Designing a minibinder against a RelE/StbE family toxin

The binder covers a largely helical surface near the N-terminus of its target, an addiction module toxin of the RelE/StbE family from the Terrabacteria group. This surface mixes hydrophobic side chains with lysines and other polar residues, and takes in part of a strand. All structures and outcomes here come from computation, not from measurement.

Target sequence: MKVVWNNRFKRAFKKLIKKNHELQNKITTVLILLSEDPFTPSLKSHKLTGNLSELWSCSVSYDCRIIFTFSQDKNSEESLIILVDIGSHDEVY

The 90-residue starting binder: MNRELKEKLIRVLISILKMGNRKISSKMRRKAKKFIKDLEKGEAPDSEFREEIQEIIHLLIKASDNDDDDDDDDEEDEIFFKLMELLLAL

Each round mutates the running best, initially the starting binder, and is compared with it. Mutated residues always belong to the binder, and the residues they contact belong to the target.

Problem 1. S47, H58 and I61 lie in helix 3. S47 has no steady target contact, H58 rests on H21, and I61 lies against I17 and K18. What do S47→E, H58→I and I61→V do together?

Solution. They are predicted to be neutral and are not kept. E47 also lacks steady contact, and I58 leaves H21 and only grazes Q24. V61 keeps isoleucine's partners, suggesting that a smaller hydrophobic residue fits there.

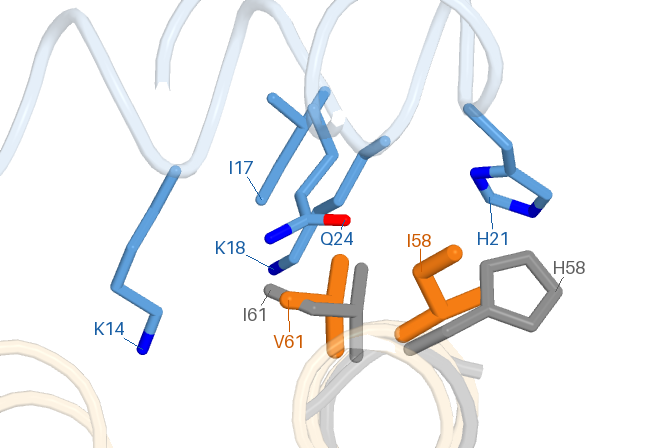
Binder mutations I61→V and H58→I near target K14, I17, K18, H21 and Q24, with old side chains gray, new ones orange and target residues blue. Each close-up shows one of several predicted models, with close polar atoms joined by dashes; the text follows the consensus of the predictions, so the two can differ.

Problem 2. In helix 4, D77 forms a salt bridge with K14, and L88 nestles against V3, W5, L31 and I32. How do D77→H and L88→F fare?

Solution. Predicted affinity decreases, so the starting binder stays. The variant cannot be placed on the target with confidence. Histidine removes a negative charge and phenylalanine may crowd the hydrophobic patch, but either could be responsible.

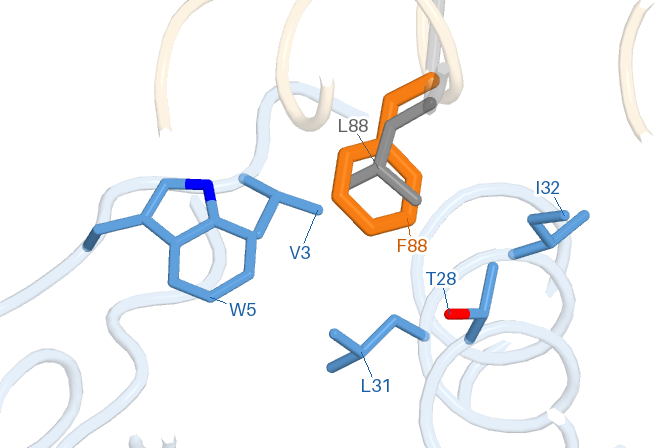
Binder mutation L88→F with target V3, W5, T28, L31 and I32.

Problem 3. On helix 3, Q54 has a backbone hydrogen bond with Q24, hydrogen-bonds to N25 and touches T28. I57 brushes Q24, and I61 contacts I17 and K18. What follows from Q54→N, I57→V and I61→V?

Solution. The variant comes out ahead in the prediction and becomes the running best. N54 keeps the backbone bond and hydrogen-bonds to Q24, N25 and T28, while the valines retain their predecessors' contacts. Binder R50 and L87 also reach target I32. The shorter amide may suit this polar cluster, though the credit is shared.

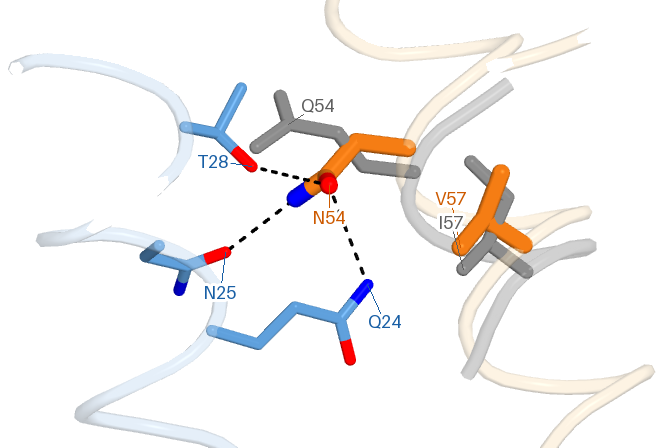
Binder mutations Q54→N and I57→V with target Q24, N25 and T28.

Problem 4. D77 lies against K14 and pairs with its charge. What does D77→E change?

Solution. Predicted affinity is about the same, and aspartate stays. E77 keeps the salt bridge without the packing, so the flexible lysine apparently accommodates either acid.

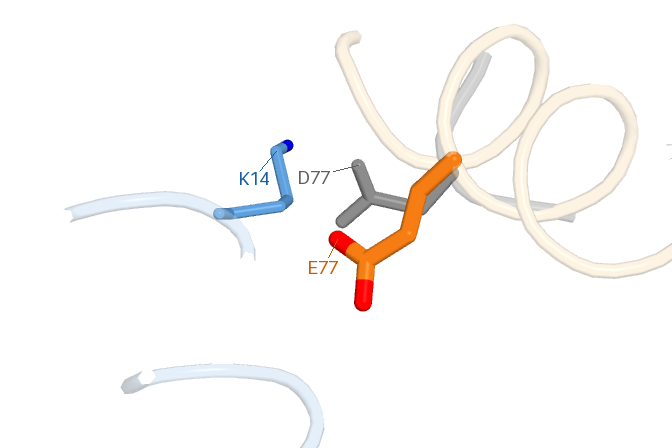
Binder mutation D77→E with target K14.

Problem 5. E85, in helix 4, only skims W5. What is the effect of E85→D?

Solution. Predicted affinity increases, and the mutation is carried forward. D85 hydrogen-bonds to W5, and binder N54 gains packing against T28. The shorter side chain probably positions its carboxylate better for the tryptophan's ring NH.

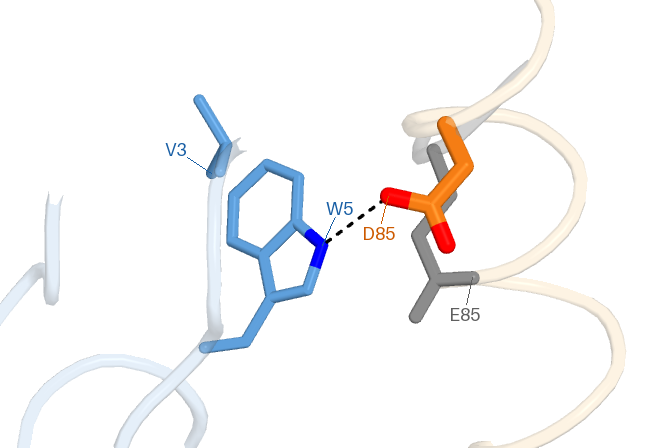
Binder mutation E85→D with target V3 and W5.

Problem 6. A32 in helix 2 and K62 in helix 3 have no steady target contacts, while H58 rests on H21. How do A32→I, H58→V and K62→D compare?

Solution. Together they are predicted to be beneficial, and all are kept. Binder I32 still has no steady contact, V58 lies against H21 and Q24, and D62 both touches and hydrogen-bonds to H21. Binder V57 and V61 gain packing, while F80 and F81 lose some and N54 loses its backbone bond. Better engagement of H21 is a plausible cause, but no mutation is isolated.

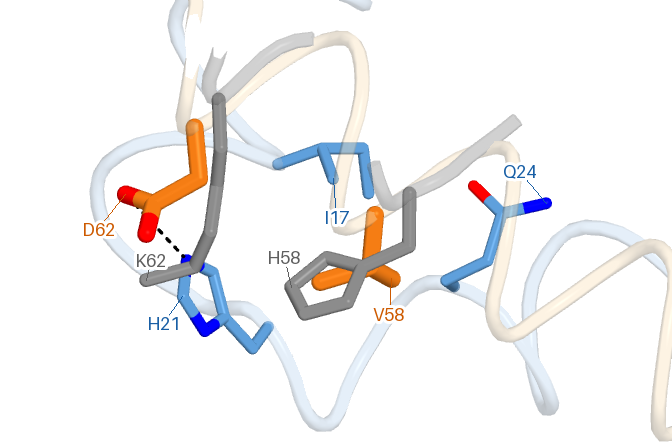
Binder mutations H58→V and K62→D with target I17, H21 and Q24.

Problem 7. Loop residue R22 has no steady target contact, loop residue N66 grazes K18, and L87 in helix 4 sits on T28. What comes of R22→G, N66→D and L87→I?

Solution. The variant comes out behind in the prediction and is dropped. D66 gains a salt bridge with K18, I87 stays on T28, and G22 has no steady contact. Binder L88 gains target I32, while V61 loses K14. These contacts offer no clear explanation.

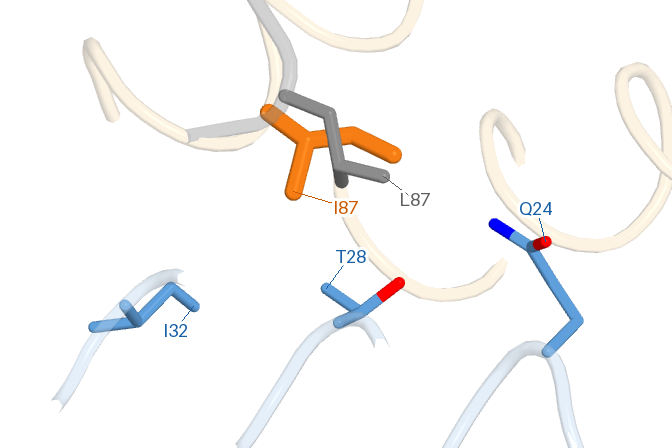
Binder mutation L87→I with target Q24, T28 and I32.

Problem 8. N54 hydrogen-bonds to Q24, N25 and T28. What happens with N54→H?

Solution. The mutation is predicted to be deleterious, so asparagine stays. H54 presses against Q24 and N25 but hydrogen-bonds only to Q24. Binder R50 also loses target I32, and V58 loses Q24. The ring probably cannot reproduce the compact amide's bonding geometry.

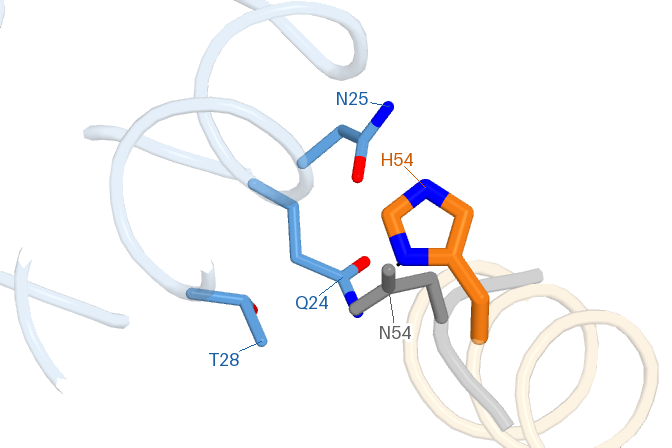
Binder mutation N54→H with target Q24, N25 and T28.

Problem 9. Along helix 4, D77 pairs with K14, F81 contacts W5, K10 and F13, and L88 contacts V3, W5 and L31. What do D77→E, F81→A and L88→N do?

Solution. Predicted affinity decreases sharply, and the variant is discarded. No reliable bound arrangement emerges. Since D77→E was neutral earlier, the likely cause is lost hydrophobic surface at 81, 88 or both.

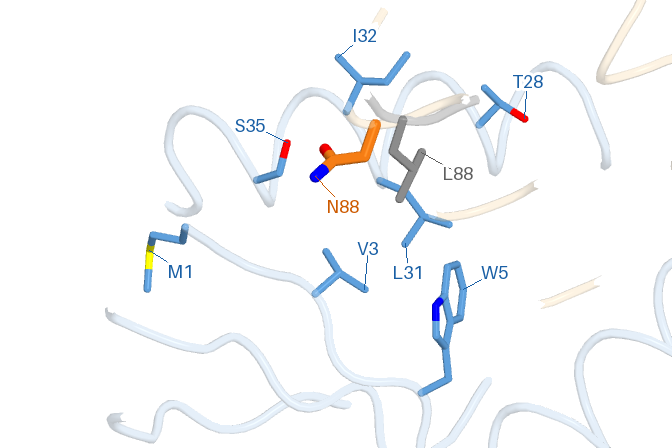
Binder mutation L88→N, with the variant overlaid on the earlier design's pose, near target V3, W5, T28, L31 and I32.

Problem 10. N54 bonds to Q24, N25 and T28, V61 lies against K14, I17 and K18, and loop residue S64 has a backbone hydrogen bond with K18. How do N54→T, V61→D and S64→Q fare?

Solution. They come out far behind in the prediction and are not kept. T54 merely brushes N25 and T28. D61 forms a salt bridge with K14 but sits against hydrophobic I17, and Q64 bonds to K14 instead of K18. Binder R50 trades target I32 for a salt bridge with E36. The new charge pairs apparently cannot offset the lost hydrogen bonds and packing.

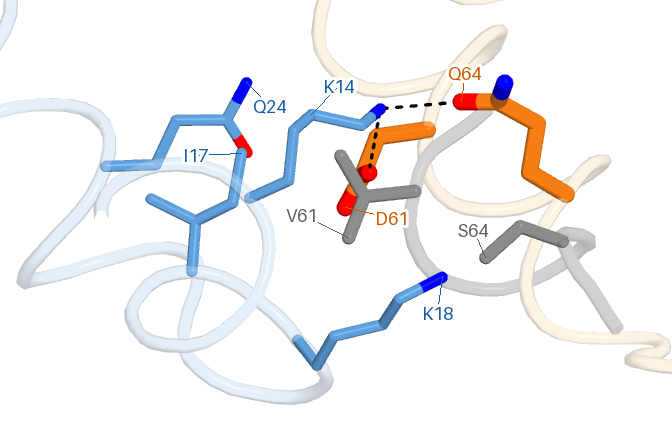
Binder mutations V61→D and S64→Q with target K14, I17, K18 and Q24.

Problem 11. In helix 4, I79 has no steady target contact, and F80 leans on F13 and K14. What is the result of I79→A and F80→I?

Solution. Predicted affinity increases, giving a new running best. A79 has no steady contact, and I80 only skims F13 and K14. However, binder V57 now packs against F13, D77 against K14 and D85 against W5. Removing bulk may let these neighbors settle closer, though the mutations are not tested separately.

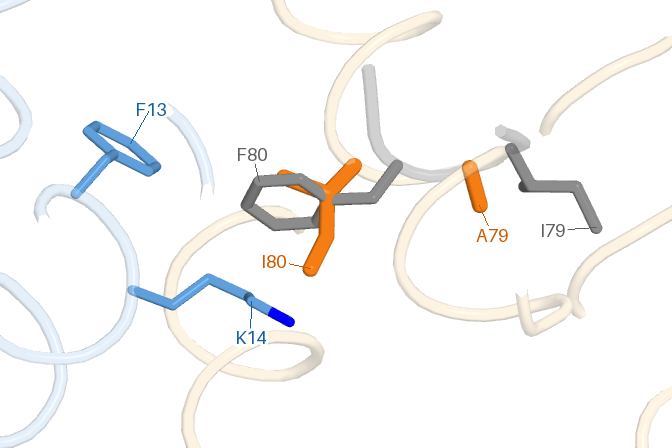
Binder mutations F80→I and I79→A with target F13 and K14.

Problem 12. N66 grazes K18, and L87 sits on T28. What do N66→D and L87→I do on this running best?

Solution. They are predicted to be neutral and are left out. D66 only grazes K18, I87 stays on T28, and binder M84 gains T28. This casts suspicion on R22→G in round 7, perhaps through added loop flexibility, although the parent designs differ.

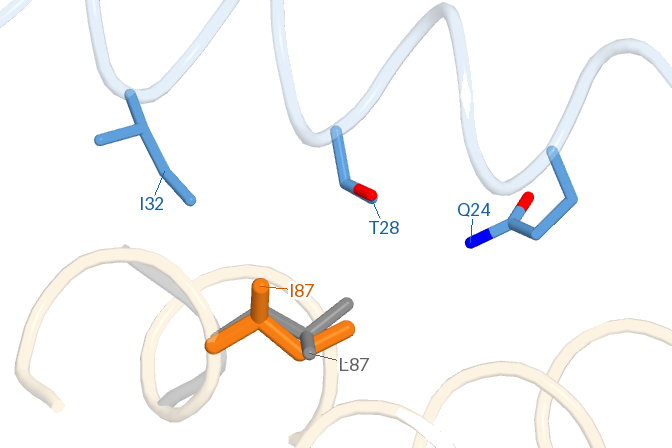
Binder mutation L87→I with target Q24, T28 and I32.

Problem 13. F81 fits against W5, K10 and F13. How does F81→Y fare?

Solution. It comes out behind in the prediction, so phenylalanine stays. Y81 keeps those partners and adds a hydrogen bond to the backbone of K10, but binder D85 and L88 lose their packing on W5. Accommodating the hydroxyl may shift the helix at a cost greater than the bond's benefit.

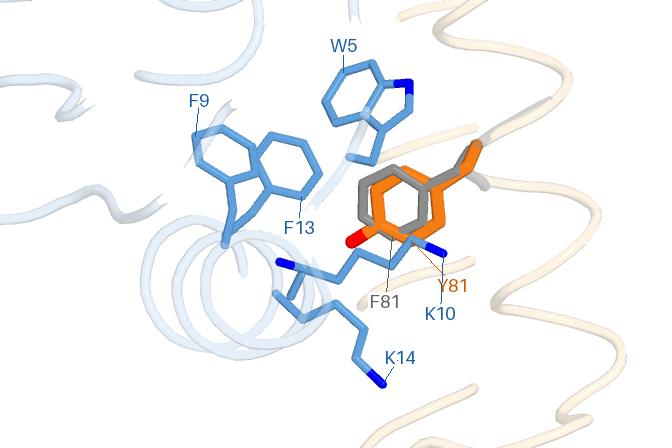
Binder mutation F81→Y with target W5, F9, K10, F13 and K14.

Problem 14. F81, D85 and L88 all touch W5, D85 with a hydrogen bond, and L88 also reaches V3, L31 and I32. What follows from F81→L, D85→I and L88→Y?

Solution. The combination is predicted to be strongly deleterious and is dropped. The binder docks differently, with L81 on L31, I85 on I32 and Y88 on N25. All have left W5, suggesting that hydrophobicity alone cannot replace the original shapes and hydrogen bond.

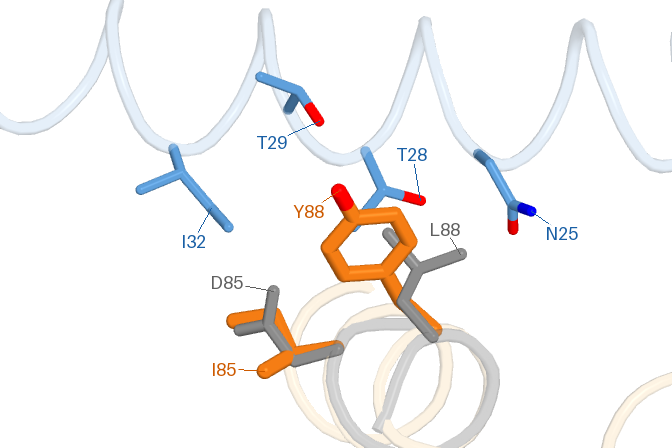
Binder mutations L88→Y and D85→I, with the old binder overlaid on the new pose, near target N25, T28, T29 and I32.

Problem 15. V58 contacts H21 and Q24, D62 hydrogen-bonds to H21, and M84 in helix 4 lies across W5 and F13. What do V58→A, D62→E and M84→S do?

Solution. Predicted affinity decreases, and the running best stands. A58 and E62 make only glancing contacts, and S84 keeps W5 but loses F13. Despite some gains elsewhere, binder V57 loses its packing and S64 its bond with K18. A looser fit at H21, F13 or both is the likely reason.

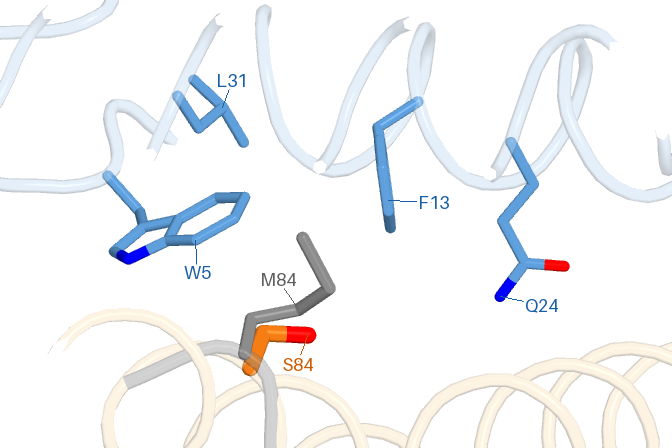
Binder mutation M84→S with target W5, F13, Q24 and L31.

Problem 16. V61 sits against K14, I17 and K18. What is the effect of V61→Q?

Solution. Predicted affinity decreases steeply, so valine stays. Q61 touches K14 and I17 but loses K18. Binder S64 also loses its bond with K18, although D65 gains a salt bridge there. I17 and the lysines' hydrocarbon stems probably favor a nonpolar partner, which also fits the variant carrying V61→D.

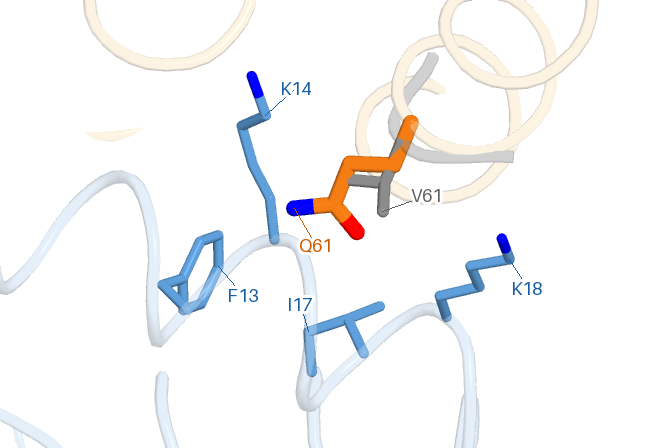
Binder mutation V61→Q with target F13, K14, I17 and K18.

The best design overall comes from round 11 and also carries the mutations of rounds 3, 5 and 6. It comes out far ahead of the starting binder in the prediction, with a confidently modelled interface.

Final sequence: MNRELKEKLIRVLISILKMGNRKISSKMRRKIKKFIKDLEKGEAPDSEFREEINEIVVLLVDASDNDDDDDDDDEEDEAIFKLMDLLLAL

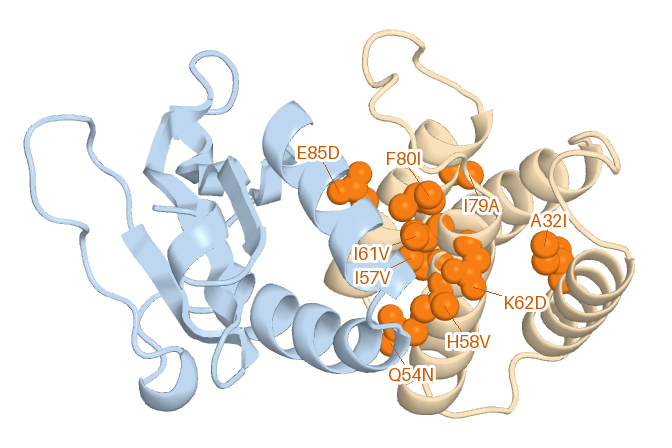
The final complex, with the target pale blue, the binder pale orange and side chains that differ from the start shown as orange spheres.

For this target, the predictions favor a hydrophobic face on binder helix 4, with F81, M84 and L88 around target W5 and its neighbors V3, F13, L31 and I32. A short acid at binder position 85 suits W5, and either acid at 77 pairs with target K14. On helix 3, they favor asparagine at 54 for target Q24, N25 and T28, and a branched hydrophobic residue at 61 for target I17 and the flanking lysines. Binder V57, V58 and D62 complete the fit around target F13, H21 and Q24, though their support comes only from combined mutations.

The predictions disfavor polar residues at binder position 61, histidine at 54, tyrosine at 81 and combinations that strip or reshape the side chains around target W5. An added hydrogen bond or salt bridge is no assurance of higher predicted affinity when it comes at the expense of nearby packing.